Student: The starting design is a nanobody, numbered sequentially along its chain: QVQLVETGGGLVQPGGSLRLSCTASGFNVNNYFMNWVRQAPGKGLEWLSLIAPGTDITSYADSVKGRFTISRDNAKNTLYLQMNSLQPDDTAVYFCARESHFYHFNPLEEIDHWGQGTQVTVSS

Its target is a bacterial winged helix-turn-helix transcriptional regulator: MSPAIHLPASAGAASGAASRPQGCTNFKLRQLMRRIAQHYDNEVGKTGLKGTQYSLLSYVARLGPISPGELARAMTIDASTLTRNLNPLISAGYVKRGGGAAGRSSLVSVTDAGRQKRQEAQRHWKIAQKGINAILGVKRVMALHALIDDSLGLLSPVEGEGDE

Modelled complex:
């Protein structure tokens, strides 16, 4: 059992330090993502929006008028999930259907109320970002972003992956 | 050390075409909303176009829709702007701009990195 030479029972604590990753990378990323999302949601939620709703509203504002199918592609989510997520924003009067070229009713776009709500939520999102920077420190946040960007550059889309 | 370097500007006659290039280093252009913005003499910044991360989804300002085409070559880490049917009022410094991953209404508010710009002059 050659890898067992790092076993703590036969060596001092200092010599037992791992030289390789401990734990599941996917699990650690999901934990961090959920904890960070809570910080944003606590602040953005003061506007009545969840962070995911702010994100969706922002995509509609940036890309609209746009079909729900194209919007789902841009956000890397399936079309049925997008439709369910759009409905509360339409009901609240932040997103509308129609208004595309040639009057196509299948397109979605942001309303004036949606623009105002997104601007309000953006101010709170900036407060949340300042909070994260204060908790982690700006240097650590920058290092985290760089590592994420580097990792995304090294990873390729998995062939045959579902939209899960 | 994020860098954006624009090239391809120059003098062109009305009705002509140019293709601008923006080579990025220090990040992957496919991971960000990437933008083209211009500043005409004596005027403010005008947003022109974007391309969404990870997709071929694009958007254009009405002033350039149908004449300009944004594209991305991920292998070269390069953003392009194909400009056709150029007119004198297209004369400007053209900037490639990286948007932070912040979701915001006005893309110009959250540009976290700009290129140096490349001059385009449309004149007979």
């Amino acid at each position: 059992m050659s890898p067992a030479i790092h076993l703590p029972a036969s060596a001092g604590a200092a010599s037992g330090a791992a030289s390789r990753p401990q734990g599941c990378t996917n699990f650690k990323l999901r934990q961090l993502m959920r904890r960070i999302a809570q910080h944003y949601d606590n602040e953005v939620g003061k506007t009545g929006l969840k962070g995911t709703q702010y994100s969706l509203l922002s995509y509609v504002a940036r890309l609209g008028p746009i079909s729900p199918g194209e919007l789902a592609r841009a956000m890397t989510i399936d079309a049925s999930t997008l439709t369910r997520n759009l409905n509360p924003l339409i009901s609240a009067g932040y997103v509308k259907r129609g208004g595309g070229a040639a009057g196509r009713s299948s397109l979605v776009s942001v309303t004036d109320a949606g623009r105002q709500k997104r601007q309000e939520a953006q101010r709170h999102w900036k407060i949340a970002q300042k909070g994260i920077n204060a908790i982690l420190g700006v240097k650590r946040v920058m290092a985290l972003h760089a590592l994420i960007d580097d990792s995304l550059g090294l990873l390729s889309p998995v062939e045959g992956e579902g939209d899960e | 050390q994020v860098q954006l370097v624009e090239t391809g500007g120059g003098l062109v006659q009305p009705g002509g075409s140019l293709r601008l290039s923006c080579t990025a280093s220090g990040f992957n252009v496919n991971n960000y909303f990437m933008n083209w913005v211009r500043q005409a003499p004596g005027k403010g910044l005008e947003w022109l176009s974007l391309i969404a991360p990870g997709t071929d989804i694009t958007s254009y300002a009405d002033s350039v829709k149908g004449r300009f085409t944004i594209s991305r070559d991920n292998a070269k880490n390069t953003l392009y702007l194909q400009m056709n049917s150029l007119q004198p009022d297209d004369t400007a410094v053209y900037f490639c701009a990286r948007e932070s991953h912040f979701y915001h209404f006005n893309p110009l508010e959250e540009i976290d990195h700009w290129g140096q710009g490349t001059q385009v002059t449309v004149s007979s």

How does the nanobody sit?

Tutor: All structures and outcomes here are computed predictions, untested by experiment. In each contact, the binder's residue comes first and its target partners follow.

In CDR1, Tyr32 hydrogen-bonds to Asp149 and Phe33 rests against Tyr59. In CDR2, Ile57 covers Leu63, Glu70 and Ala74. CDR3 reaches Tyr54, Arg62, Arg118 and Lys126. The best design at any point is our template.

Student: The first round is Y103W/F105R. Tyr103 makes a backbone hydrogen bond to target Tyr54, and Phe105 lies against Arg118. Could the pair weaken the interaction?

Tutor: Unlikely; predicted binding stays similar. Trp103 meets Tyr59 and Arg62, its backbone bonding to Arg118, while Arg105 rests on Arg115. The pair seems to trade comparable contacts.

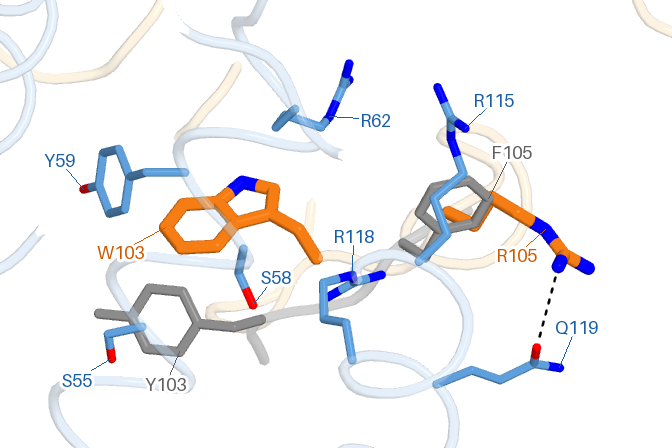
Y103W/F105R near target Tyr59, Arg62, Arg115 and Arg118, with old side chains gray, new ones orange and target residues blue. Here and below, any dashes link polar atoms that lie close in one sampled model; the text goes by what most predictions agree on, which may be fewer bonds.

Student: Phe102 only grazes target Trp125, and Phe105 has its Arg118 contact. Does F102Y/F105N help or hurt?

Tutor: Neither, as modelled. Tyr102 lies against Trp125 and Gln129, and Asn105 hydrogen-bonds to Arg118, perhaps making up for the lost ring.

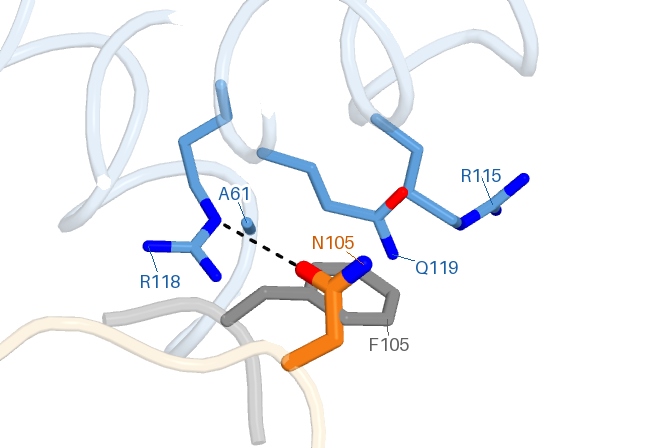
F105N beside target Arg115 and Arg118.

Student: His104 bonds through its backbone to target Arg118. Is H104D a gain-of-affinity swap?

Tutor: No, predicted affinity is about unchanged. Asp104 keeps that bond, adding a salt bridge to Arg118 and a hydrogen bond to Gln122. The cost of stripping water from a carboxylate may cancel the gain.

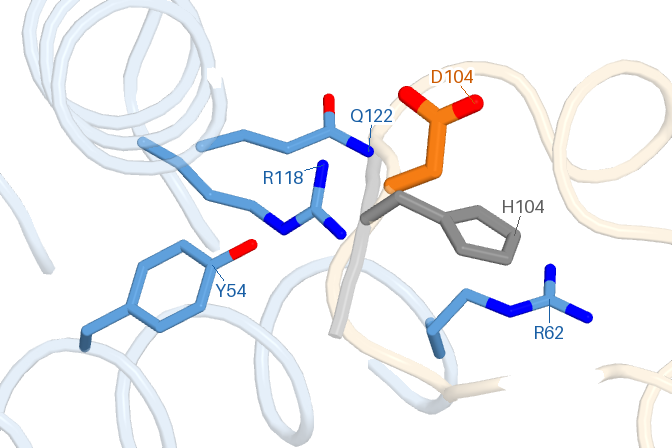
H104D beside target Arg118 and Gln122.

Student: P53V/F105W replaces a proline with no steady partner and the ring on target Arg118. How does it stack up against the template?

Tutor: Roughly level in the predictions. Val53 brushes Ala74 and Trp105 covers Ala61 and Arg118, but Tyr32 loses its bond to Asp149, possibly offsetting the added surface.

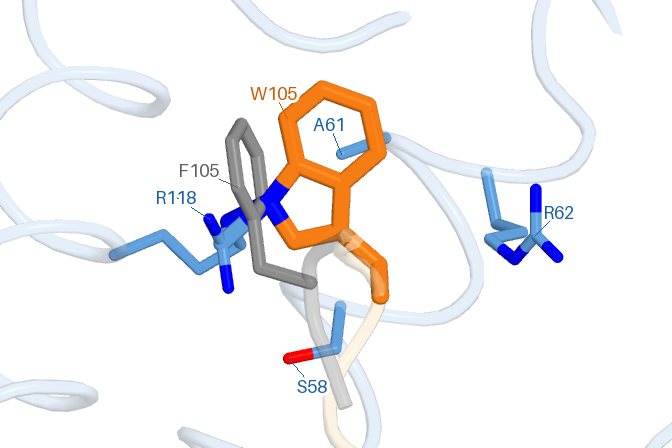
F105W near target Ala61 and Arg118, with the old binder laid onto the new pose.

Student: Glu109 just reaches target Gln122. Can E109Y be regarded as beneficial?

Tutor: No, it is predicted to be inconsequential. The binder shifts and Phe105 leaves Arg118. Tyr109 only skims Arg62 and Arg118, probably burying little of its ring.

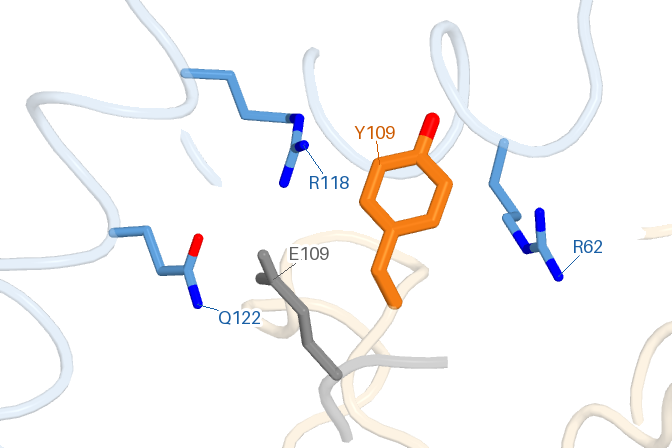
E109Y near target Arg62, Arg118 and Gln122.

Student: Y103H/F105Y changes the residues on target Tyr54 and Arg118 again. Does it improve or worsen binding?

Tutor: Neither; the prediction looks neutral. Tyr105 contacts Ala61, Arg115 and Arg118, hydrogen-bonding to Arg115, and His104 gains bonds to Arg62 and Gln122. His103 makes only glancing contacts, which may even things out.

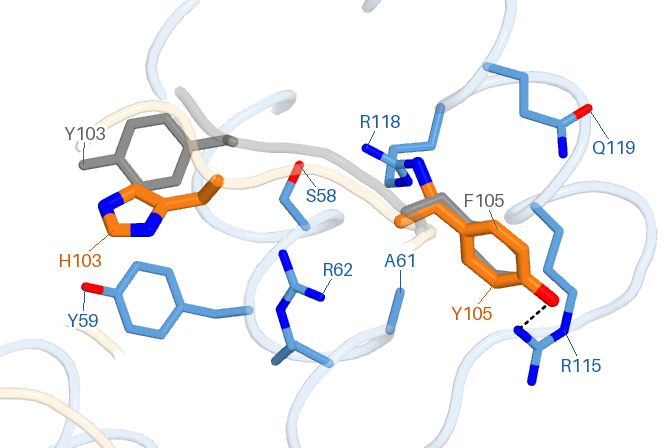
Y103H/F105Y near target Ala61, Arg62, Arg115 and Arg118.

Student: Could F105L alone, removing the ring against target Arg118, weaken the interaction?

Tutor: Unlikely; it is expected to stay similar. Leu105 also leans on Arg118, suggesting that this contact needs no aromatic ring.

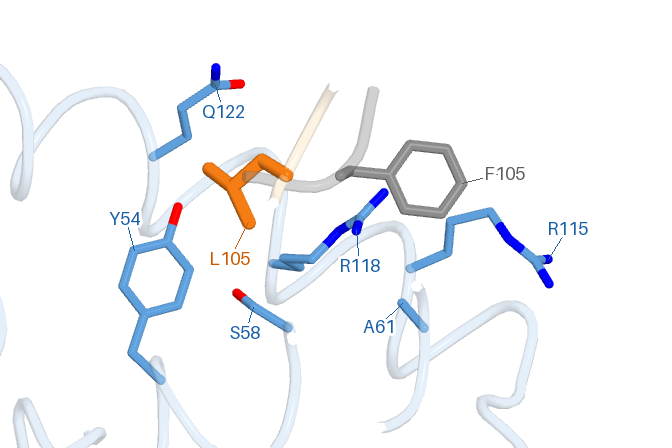
F105L near target Ala61 and Arg118.

Student: Asn35, in CDR1, lightly touches target Arg62. Does N35D help or hurt?

Tutor: Neither, by prediction. Asp35 finds no lasting contact, so its charge presumably sits too far from the arginine to matter.

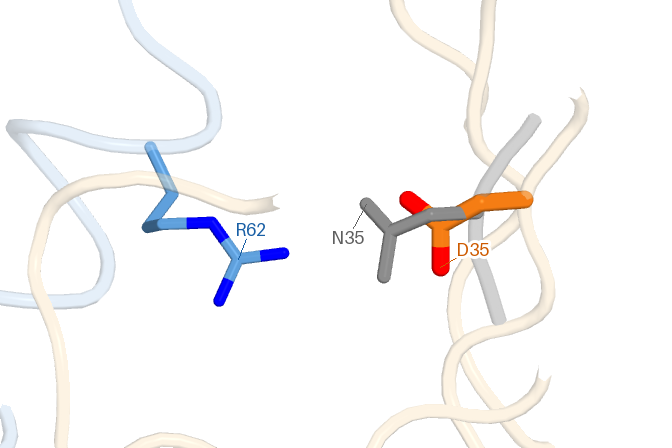
N35D with target Arg62.

Student: Y103L replaces the tyrosine whose backbone bonds to target Tyr54. Does it gain affinity?

Tutor: No, computed affinity is about the same. Leu103 grazes Tyr59 and Phe105 comes off Arg118. The contacts don't explain why these losses cost so little.

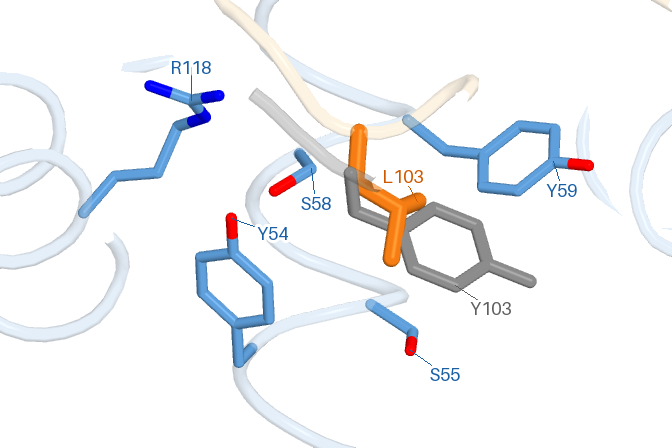
Y103L near target Tyr54, Tyr59 and Arg118.

Student: Glu99 forms a salt bridge with target Arg62, and His104 has its backbone bond to Arg118. How does E99F/H104D compare with the template?

Tutor: About level in computed binding. The pose shifts, Phe99 lies against Arg62, and Asp104 merely grazes Gln122. New packing, Phe33 on Leu63 and Phe102 on Tyr54, may compensate for the lost polar contacts.

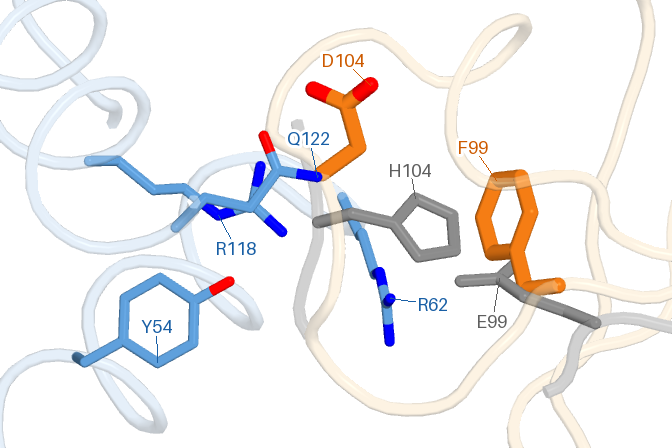
E99F/H104D near target Arg62, Arg118 and Gln122.

Student: F105V exchanges the ring on target Arg118 for valine. Can that be regarded as beneficial?

Tutor: Yes, the predicted gain is large, and this becomes the template. The binder resettles, with Val105 against Arg118, Gln119 and Gln122 and its backbone bonded to Gln122. Phe102 gains packing and a backbone bond with Ser58, and Thr55 meets Arg73. Valine is short and branches near the backbone, which may let the loop fit this helix as leucine and the rings cannot.

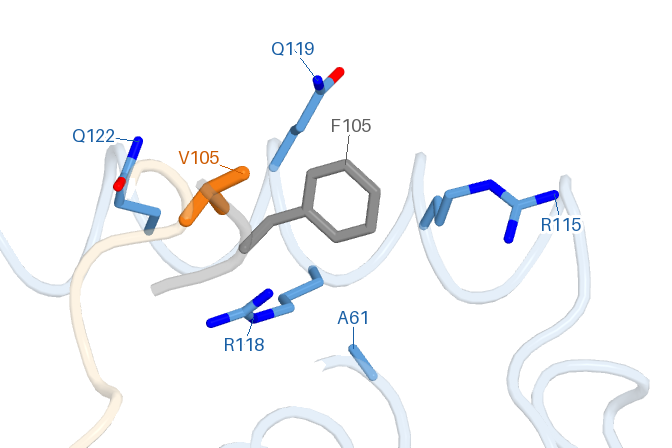
F105V beside target Arg118, Gln119 and Gln122.

Student: Tyr103 now rests on target Trp125 while keeping its bond to Tyr54. Does Y103W improve or worsen binding?

Tutor: It worsens predicted binding. Trp103 moves onto Ser58 and Tyr59, with backbone bonds to Tyr54 and Arg118. The binder shifts, and Phe102 loses its hold on Ser58 and Tyr59, so the larger ring seems to displace its neighbor.

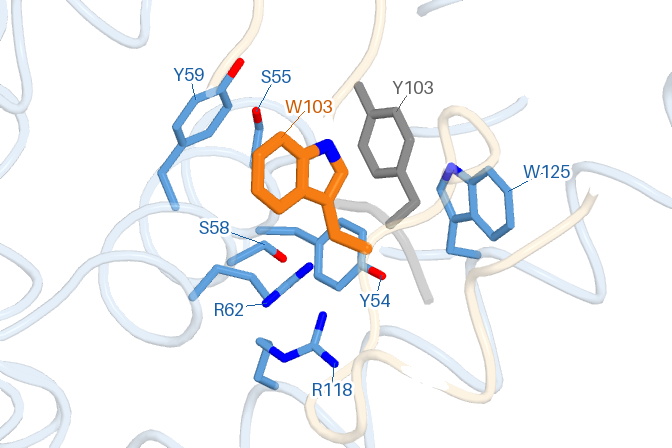
Y103W near target Tyr54, Ser58, Tyr59 and Trp125.

Student: Leu50, in CDR2, skims target Arg62 and Leu63, and Pro107, in CDR3, leans on Arg62. Could L50I/P107R weaken the interaction?

Tutor: Yes, it is expected to. Ile50 still only skims, and Arg107 hydrogen-bonds to Arg62's backbone. The binder moves, parting Thr55 from Arg73 and Phe102 from Ser58. Losing proline's rigidity or adding positive charge could be responsible, though neither swap is isolated.

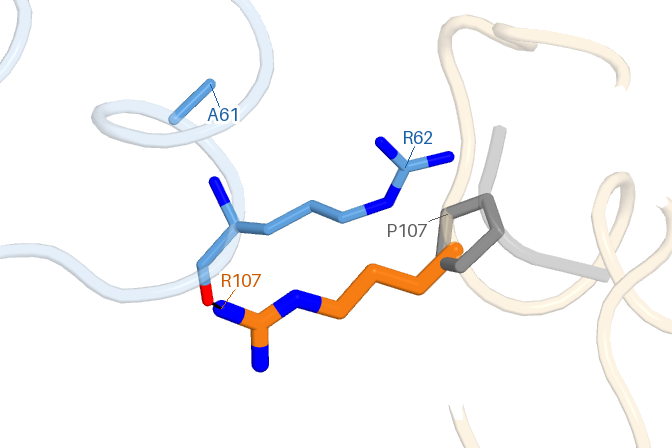
P107R near target Ala61 and Arg62.

Student: Glu99 pairs with target Arg62. Phe102 covers Ser58, Tyr59, Arg62 and Leu63, with backbone bonds to Ser58 and Arg118. Does E99A/F102I help or hurt?

Tutor: It helps, as modelled, and both swaps join the template. Ala99 has no steady partner, while Ile102 keeps Tyr59, Arg62 and the Arg118 bond. Pro107 leaves Arg62, but Leu50 settles on Arg62, Ile57 on Leu63 and His101 on Trp125. Smaller side chains may make room for their neighbors, though neither swap can be credited alone.

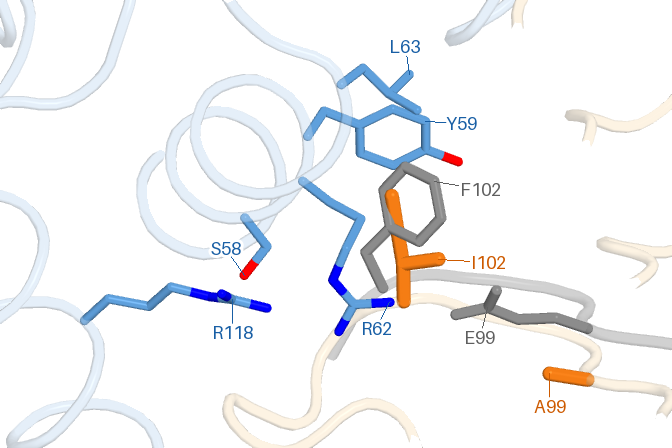
E99A/F102I near target Tyr59, Arg62 and Arg118.

Student: Ile57 covers target Leu63, Glu70 and Ala74. Tyr103 lies against Tyr54, Ser55 and Trp125, bonding to the first two. Is I57L/Y103I a gain in affinity?

Tutor: No, it reduces predicted affinity. Leu57 contacts Leu63 and Ile66 instead. Ile103 packs broadly but cannot make tyrosine's side-chain bond to Ser55. Leu50 also loses Arg62, His101 loses Trp125 and Ile102 loses its Arg118 bond. Either swap could be the cause.

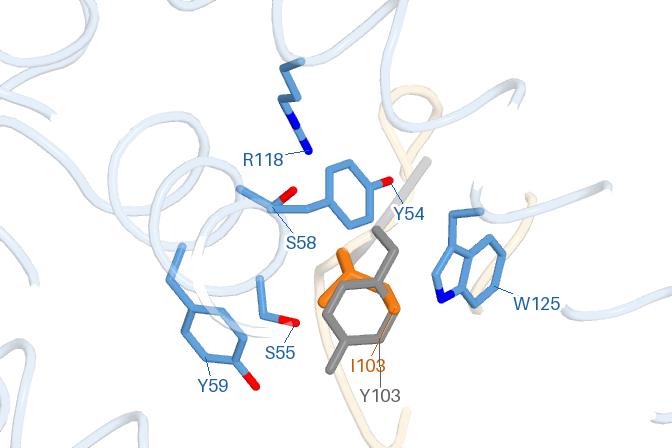
Y103I near target Tyr54, Ser55 and Trp125.

Student: Leu50 rests against target Arg62. How does L50H stack up against the template?

Tutor: Behind it in computed binding. His50 only brushes Arg62 and Leu63, and Ile57 loses Ala74, although Ile102 gains Leu63. The polar ring probably fits along the arginine less well than leucine.

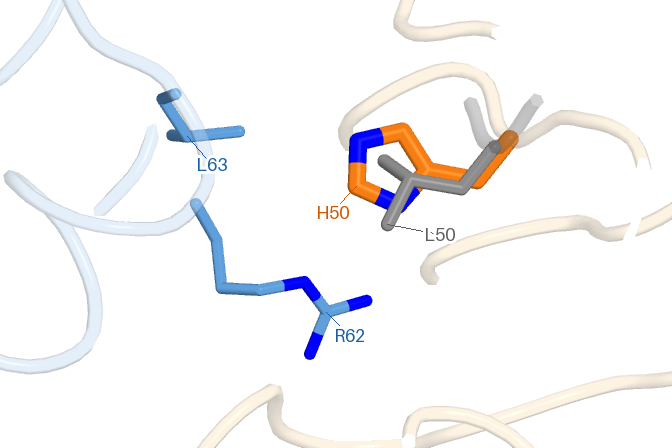
L50H near target Arg62 and Leu63.

Student: Which design is best overall?

Tutor: The one carrying E99A/F102I/F105V, predicted to bind far better than the start, with a confidently modelled interface: QVQLVETGGGLVQPGGSLRLSCTASGFNVNNYFMNWVRQAPGKGLEWLSLIAPGTDITSYADSVKGRFTISRDNAKNTLYLQMNSLQPDDTAVYFCARASHIYHVNPLEEIDHWGQGTQVTVSS

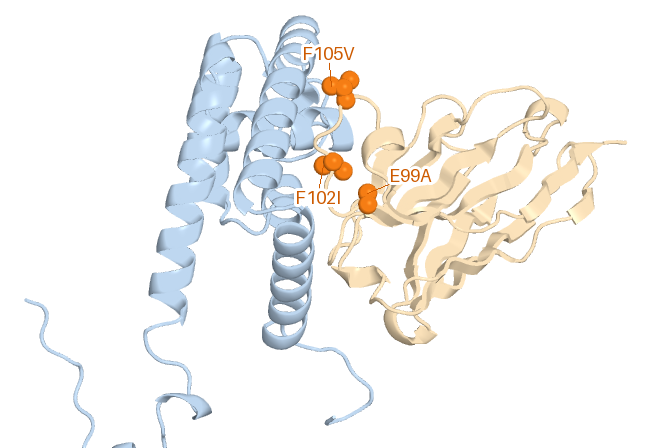
The final complex, with the target pale blue, the binder pale orange and the E99A/F102I/F105V side chains as orange spheres.

Student: What does this target want from a binder?

Tutor: The predictions favor a CDR3 that fits closely against the target's helices, with binder residues 102 to 105 making backbone bonds to Tyr54, Arg62, Arg118 and Gln122. The clearest preference is for small, branched valine at 105. Ala99 and Ile102 are favored as a pair, and Tyr103 supplies a ring for Trp125 and a hydrogen bond to Ser55.

Around that core, they favor keeping aliphatic Leu50 on Arg62 and Ile57 on Leu63, Glu70 and Ala74, with Phe33 on Tyr59 and Tyr32 bonded to Asp149. Acidic residues form salt bridges, Asp56 with Arg73, Glu109 with Lys126 and Glu110 with Arg62, though added acids at binder positions 35 and 104 bring no predicted gain. In this pose, the binder changes to avoid are a return to bulk at 105, tryptophan at 103, histidine at 50, and the pairs L50I/P107R and I57L/Y103I.